Designing a minibinder against YuxK

The target is the putative DCC family thiol-disulfide oxidoreductase YuxK from Actinomycetes.

Target sequence: MAAANGPVLVYDGDCGVCTRLSRLTTTRVRAHAGDFAVSAYQDADLDALGLTPEQCDAALQWVGSDGRISTGQDAVARTLLAGRLPFKPIGAAILAPGVNALAGLAYRWVARNRHRLPGGTPACSLPAAQRPS

Starting binder sequence: PRLFDYLLEKYGREDAERFMEFMEALGMEEFFYLLRRMYEYGAISEEDYEKFREFAEEHRDDFFELFFEFVEAQ

Backbone model:
Amino acid sequence: MAAANGPVLVYDGDCGVCTRLSRLTTTRVRAHAGDFAVSAYQDADLDALGLTPEQCDAALQWVGSDGRISTGQDAVARTLLAGRLPFKPIGAAILAPGVNALAGLAYRWVARNRHRLPGGTPACSLPAAQRPS
Amino acid sequence: PRLFDYLLEKYGREDAERFMEFMEALGMEEFFYLLRRMYEYGAISEEDYEKFREFAEEHRDDFFELFFEFVEAQ
């Protein structure tokens, strides 16, 4: 279980693209393992983090050390701000008002179409709990 | 001393080079804006912020010219 004393990036472990991007995050973006934790939402104590499975299925989540939750492109931005030096200005740029809106549109398009992306289709399936029925 | 030498010592060659490449792509206004935001979000230390700000203020009018000289010296 990830410690509550640091930021946590929470992704959908059943999504192949999400898992692959999270691996790139830990190997390429994060400078040191202690800088933030990375966890699939299926493996995390979501109640302790203030999250629901529905939130995590809908978008990437970042829980700051103060407990603030950032979602989607904001979670991406927070991850980059916490990463190695070259990623920090990119994260700051995503949070700029005009850029953030465009990044949000792009993020939502990718999220809706992740089953069409390389490496996502064979591993992507939505858990039955996510569907109204 | 030069900003690159500062970054090289603190962050290593790869990160210093990639950061400088990103800065070269920016205009001065964009650089100041992002620098301030990075500091406000806690992404860089106060020491880093002051070093970047001093560099940018010192070379405000010839920022791109200094970058060309830096690139050519490589």

Every structure and every change in binding described here is a computational prediction, not an experimental observation.

1. Is the A16V design predicted to bind the target worse than the starting binder? No, it is predicted to bind far better. In the binder's second helix, A16 has no steady contact with the target, whereas valine just reaches target L85. The larger, branched side chain may fill out the hydrophobic surface beside that leucine, although so light a touch hardly explains so large a gain. The improvement comes even though binder E14 loses its salt bridge to target R84. A16V is carried forward, and this design becomes the incumbent, the one to beat.

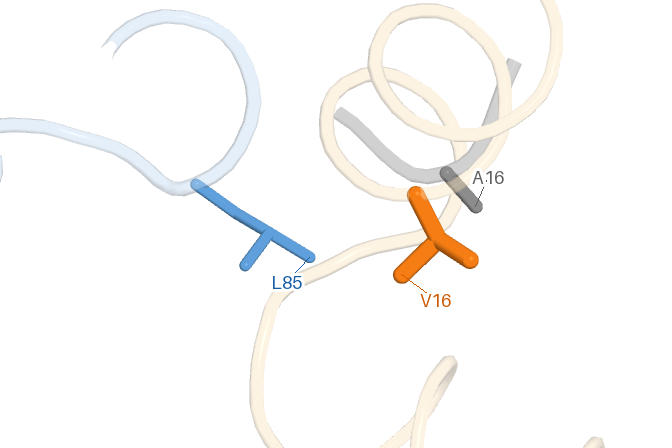
A16V beside target L85, with the old side chain in gray, the new one in orange and the target residue in blue. Only one of the repeated predictions is pictured each time, with dashes for its possible hydrogen bonds; only those that persist from model to model count as bonds in the text.

2. True or false: relative to the incumbent, R2H+E47R is expected to favor binding. True; predicted binding improves. Binder position 2 lies in the first helix and position 47 in the fourth, and neither has a steady target contact before or after mutation. The contacts therefore do not explain the gain, and neither mutation can take the credit alone. Both join A16V in the new incumbent.

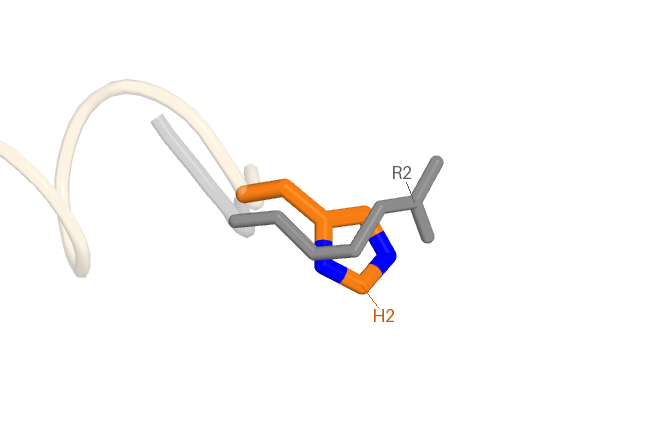
R2H, with no target residue near enough to be drawn.

3. In the computational model, does M38W tighten or loosen the complex? It loosens it greatly. M38, in the binder's third helix, rests against target K88 and P89, and with tryptophan there the binder cannot be placed reliably. A slender, flexible methionine probably fits a space that a rigid double ring cannot. The incumbent keeps M38.

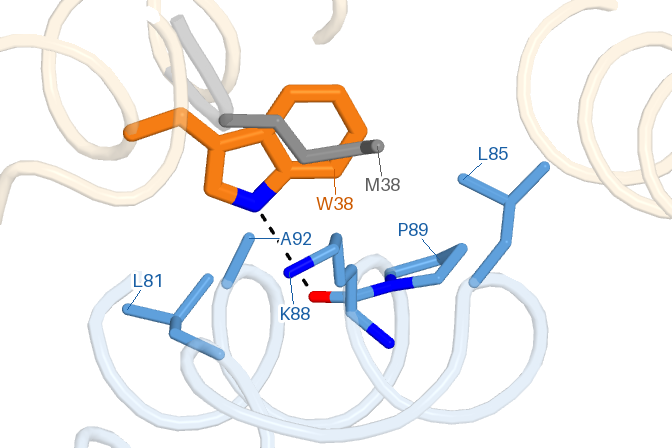
M38W among target L81, L85, K88, P89 and A92.

4. Is the L34F design predicted to bind worse than the incumbent? Yes, far worse. L34, in the binder's third helix, lies against target A92 and A93. Phenylalanine keeps these neighbors and adds target P89, but binder F22 loses its contact with target I90. The ring may prop the surfaces apart, so that a local gain costs packing elsewhere. Leucine stays.

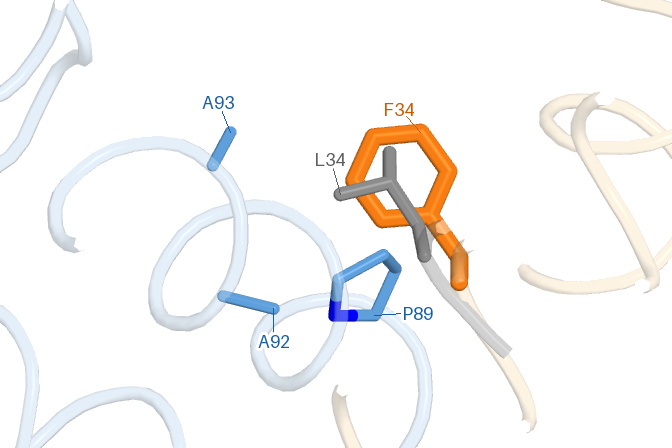
L34F with target P89, A92 and A93.

5. True or false: A43Q would improve on the incumbent's predicted binding. False; it is computed to weaken binding sharply. From a binder loop, A43 nestles against target L81 and K88 and makes a backbone hydrogen bond to K88. Glutamine touches target L81 and A82 but gives up K88, hydrogen bond included. Binder Y11 and V16 gain packing against target K88 and L85 respectively, yet binder F22 leaves target I90, binder L34 leaves target A92 and A93, and binder R18 approaches the similarly charged target R84. The longer side chain seems to unsettle the whole interface, and it is dropped.

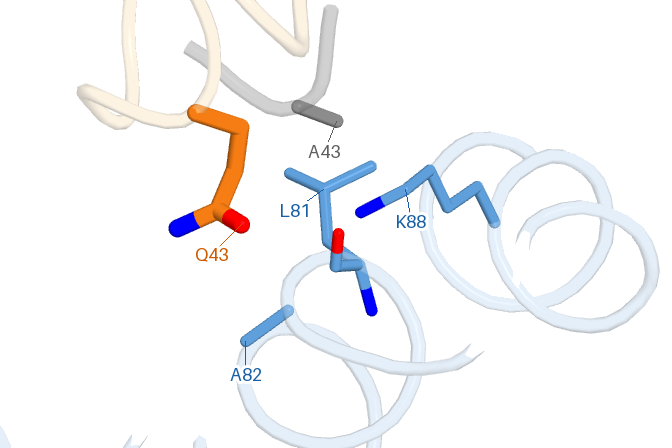
A43Q with target L81, A82 and K88.

6. Does A43G tighten or loosen the modelled complex? Neither; it stays about the same. Glycine loses the loop alanine's packing against target L81 and K88 but retains the backbone hydrogen bond to K88, and binder Y41 gains a backbone hydrogen bond to target R78. Either the methyl group contributes little or the new bond makes up for it. With no clear gain, the incumbent keeps A43.

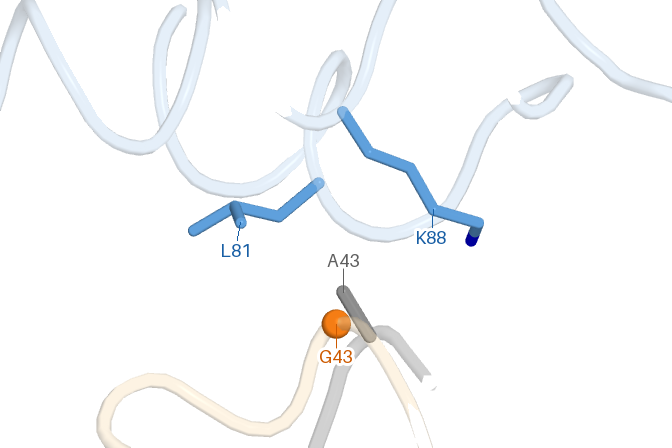
A43G with target L81 and K88.

7. Is D15L+F22L expected to bind worse than the incumbent? Yes, much worse. Both positions are in the binder's second helix, where D15 lies against target R84 and P86, forming a salt bridge to R84, and F22 covers target P89 and I90. The mutated binder has no dependable placement. Leucine cannot replace the aspartate's charge and is smaller than the phenylalanine, but this design alone cannot tell us which matters. Neither mutation is kept.

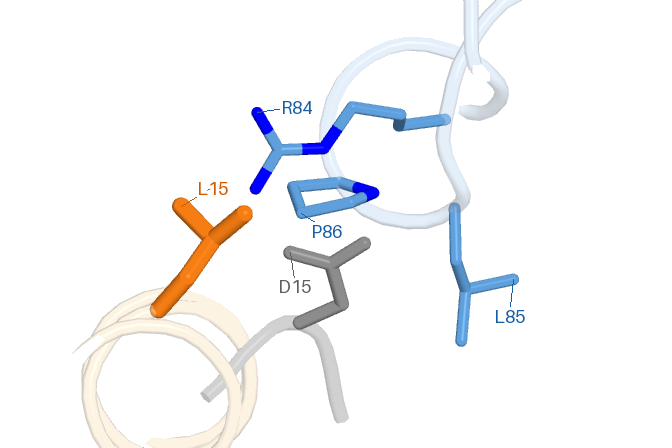
D15L laid onto the earlier design's pose, with target R84, L85 and P86.

8. True or false: Y11L+F19R is predicted to favor binding over the incumbent. False; the prediction is far worse. Y11 in the binder's first helix and F19 in its second both meet target L85, and F19 also meets target P89. After mutation, no convincing arrangement of the complex emerges. Burying a charged arginine against leucine and proline is a plausible cause, though the loss of the tyrosine ring may contribute. Both aromatic residues stay.

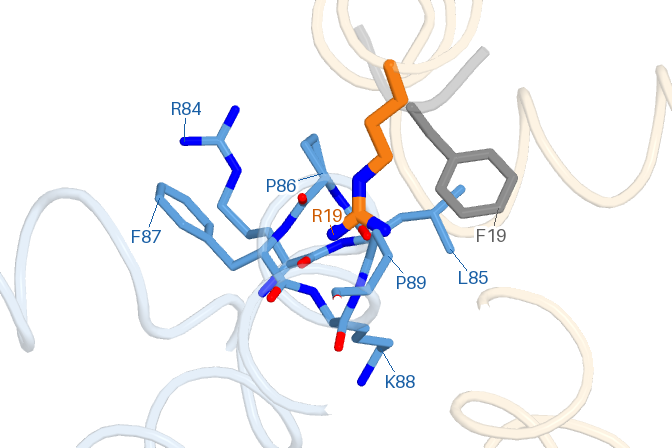
F19R laid onto the earlier design's pose, with target R84, L85, P86, F87, K88 and P89.

9. In the model, does A43M make the complex tighter or looser? Much looser. Where the loop alanine fits against target L81 and K88, methionine leaves the binder's position uncertain. Polar glutamine and nonpolar methionine both fare badly here while glycine is tolerated, which suggests that the limit is size. The incumbent is unchanged.

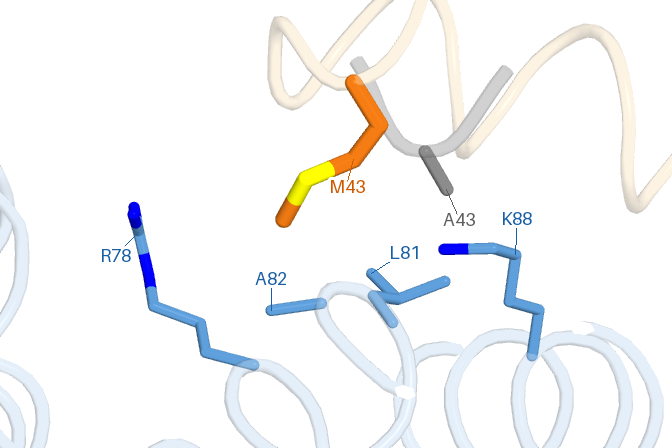
A43M with target R78, L81, A82 and K88.

10. Is M20F+L34N computed to bind worse than the incumbent? Yes, by a wide margin. Position 20, in the binder's second helix, has no steady target contact with either side chain. At binder position 34, asparagine trades target A92 and A93 for P89. Binder F22 also loses target I90, while binder Y41 gains a backbone hydrogen bond to target R78. A short polar amide is probably a poor partner for the alanines, but M20F could also disturb the binder's own packing. The pair is discarded.

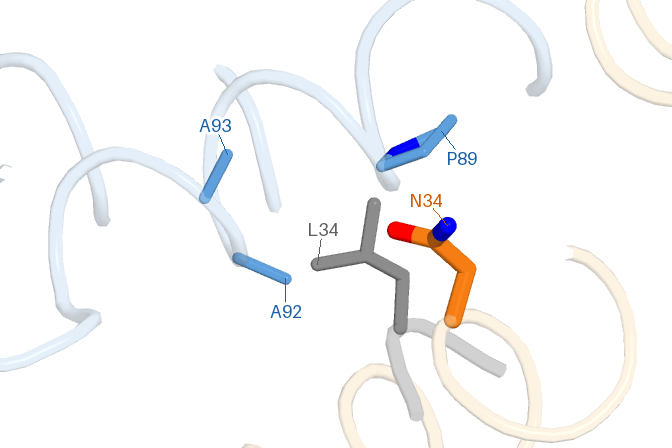
L34N with target P89, A92 and A93.

11. True or false: Y11R+D15I would strengthen predicted binding relative to the incumbent. False; it greatly weakens it in the model. The binder shifts on the target. Its position 11 leaves target L85 and puts a positive charge near target R20, while position 15 loses the salt bridge to target R84 and only grazes target L24 and I90. Binder E9 now meets target R28, and binder V16 meets target P86 and F87, but binder R18, F19 and F22 lose target P86, L85 and P89 respectively. The original pair may help hold the binder in register, and it is retained.

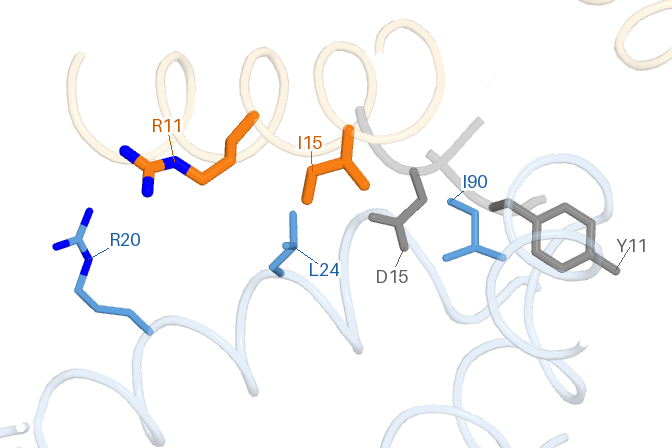
Y11R+D15I with target R20, L24 and I90, the old binder laid onto the new pose.

12. Does F19I tighten or loosen the computed complex? It loosens it severely. In the binder's second helix, isoleucine touches target L85 and P89 just as phenylalanine does, so the contacts alone do not explain the loss. Perhaps a broad, flat ring covers this patch better, or a side chain branched close to the backbone suits the helix less. Being hydrophobic is apparently not enough, and F19 stays.

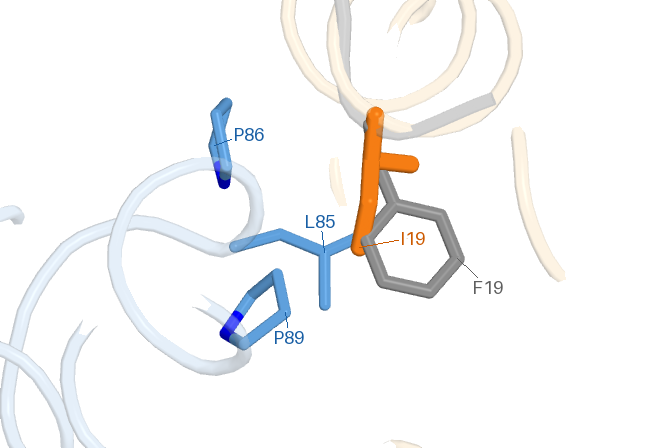
F19I with target L85, P86 and P89.

13. Is D15W+Y33F predicted to bind worse than the incumbent? Yes, far worse. Binder D15 loses the charge that pairs with target R84, and Y33, which skims target A96 and P97 from the binder's third helix, loses its hydroxyl. The resulting complex is too uncertain to show new contacts. A bulky ring in place of a salt bridge is a natural suspect, but the mutations are not separated here. Neither is carried forward.

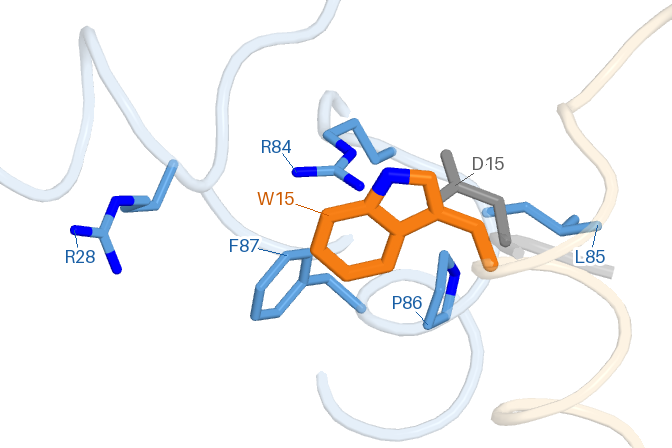
D15W laid onto the earlier design's pose, with target R28, R84, L85, P86 and F87.

14. True or false: against the incumbent, Y33I is expected to favor binding. False; it is expected to disfavor it. The binder's tyrosine only brushes target A96 and P97, and isoleucine has no lasting target contact, although binder L34 gains target P89. Even a residue at the rim can matter, perhaps through its reach or its support of the third helix. Y33 remains.

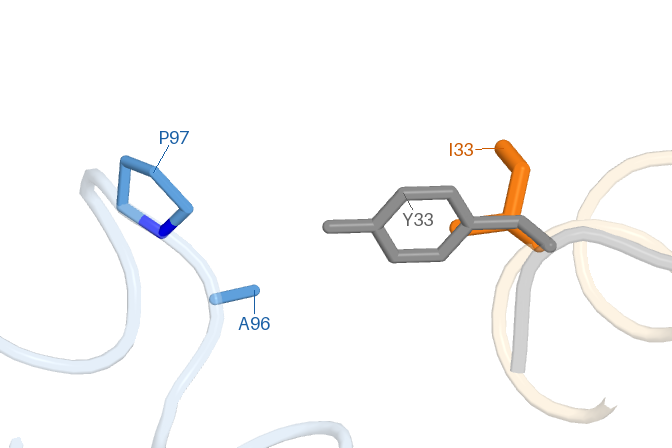
Y33I with target A96 and P97.

15. In the model, does F22L+A43G tighten or loosen the complex? Neither; it roughly matches the incumbent. Binder L22 makes only glancing contact with target P86, P89 and I90, and G43 again keeps just the backbone hydrogen bond to target K88. Elsewhere, binder L34 exchanges target A92 for P89, binder I44 meets target K88, and binder Y41 gains the backbone hydrogen bond to target R78. These adjustments may offset the smaller side chains. Since F22L is tolerated here, D15L looks the likelier cause of the loss in design 7. The incumbent stands.

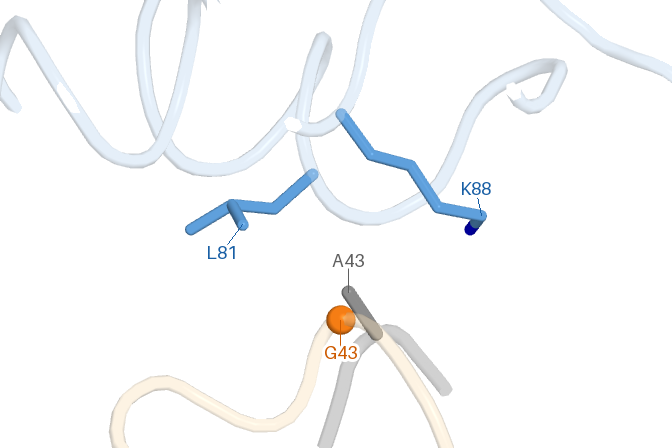
A43G from the paired design, with target L81 and K88.

16. Is the L34Q design computed to bind worse than the incumbent? Yes, much worse. Glutamine gives up leucine's hold on target A92 and A93 and scarcely reaches target P89, while binder F22 again loses target I90. Binder R37 settles against target A92 and hydrogen bonds to its backbone, and binder Y41 gains a backbone hydrogen bond to target R78. New polar bonds apparently cannot replace a well-fitted hydrophobic side chain here, and L34 is kept.

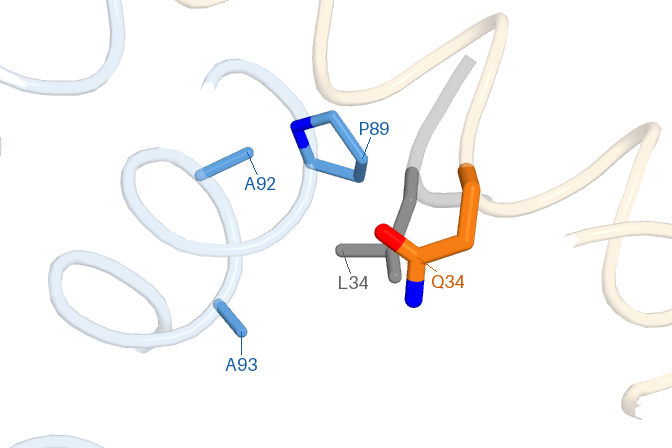
L34Q with target P89, A92 and A93.

17. True or false: Y33F alone would improve predicted binding over the incumbent. False; the prediction is worse. Phenylalanine sits more firmly against target A96 than the binder's tyrosine, though the light touch on target P97 is gone. The hydroxyl may be useful at this rim, but no hydrogen bond to the target explains why. The loss is smaller than in design 13, suggesting that D15W adds harm of its own. Tyrosine stays.

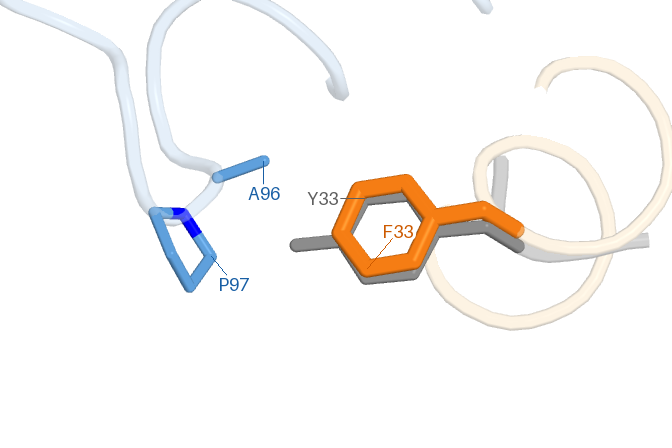
Y33F with target A96 and P97.

18. Does F19M+L34F tighten or loosen the modelled complex? It loosens it greatly. Binder M19 preserves the contacts with target L85 and P89. As in design 4, binder F34 adds target P89 to A92 and A93 while binder F22 loses target I90. L34F is already very costly alone, so we learn only that F19M does not rescue it. Neither mutation is adopted.

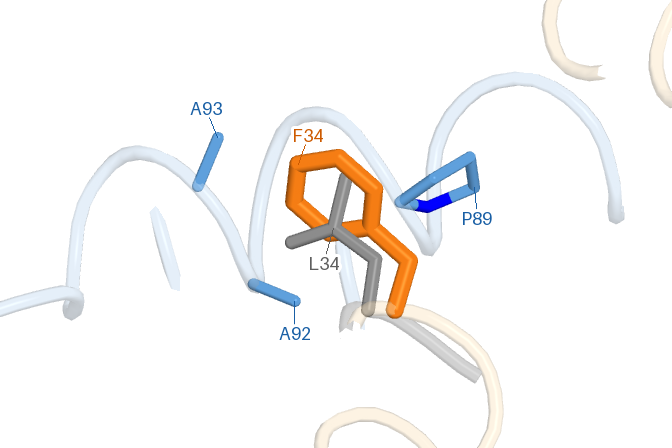
L34F from the paired design, with target P89, A92 and A93.

19. Is Y33W+L34D predicted to bind worse than the incumbent? Yes, far worse. Neither of these neighbors in the binder's third helix keeps a steady target contact: position 33 leaves target A96 and P97, and position 34 leaves target A92 and A93. Aspartate is probably ill suited to that nonpolar patch, but other mutations at each position hurt on their own, so both may contribute. The incumbent is retained.

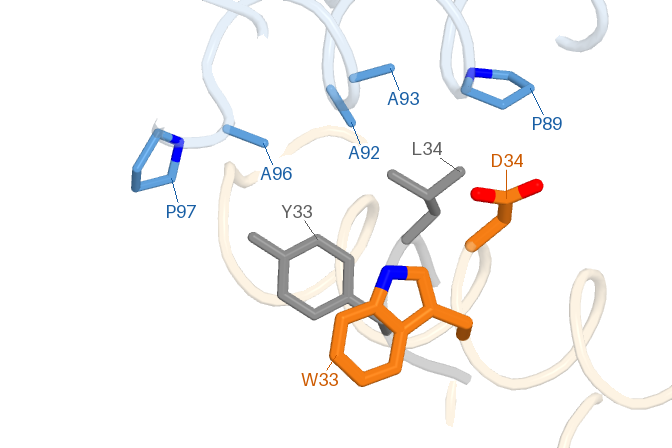
Y33W+L34D with target P89, A92, A93, A96 and P97.

The best design overall is design 2, which carries A16V+R2H+E47R. It has a confidently modelled interface and is predicted to bind far better than the starting binder.

Final binder sequence: PHLFDYLLEKYGREDVERFMEFMEALGMEEFFYLLRRMYEYGAISERDYEKFREFAEEHRDDFFELFFEFVEAQ

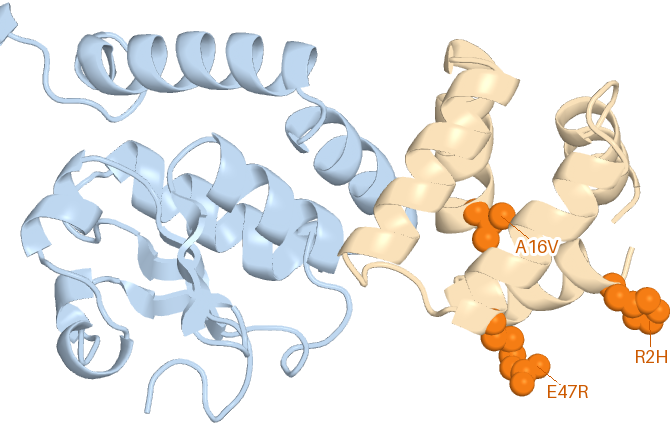
The whole final complex, with the target in pale blue, the binder in pale orange and the side chains of A16V+R2H+E47R as orange spheres.

What, then, does this target want from a binder? The predictions favor closely fitted nonpolar side chains over the target stretch from L81 to L95. Binder Y11 and F19 cover target L85, and binder F19, F22, M23 and M38 gather around target P89. Binder L34 lies on target A92 and A93, and binder Y41 meets target L81, A92 and L95. Alongside this packing, the predictions favor aspartate at binder position 15 to pair with target R84, and alanine or glycine at 43, which preserves the backbone hydrogen bond to target K88. Toward the binder's edges they prefer valine over alanine at 16 and tyrosine at 33, and they favor R2H+E47R for reasons the contacts do not reveal. Position 22 accepts leucine, at least together with G43.

On the binder, the predictions argue against long side chains at 43, tryptophan at 38, isoleucine in place of the ring at 19, and phenylalanine or a polar residue at 34. Every design that removes D15 also fares badly, although each carries another mutation. Above all, the predictions favor side chains of fitting size and shape over extra bulk or new contacts gained at the expense of the existing packing.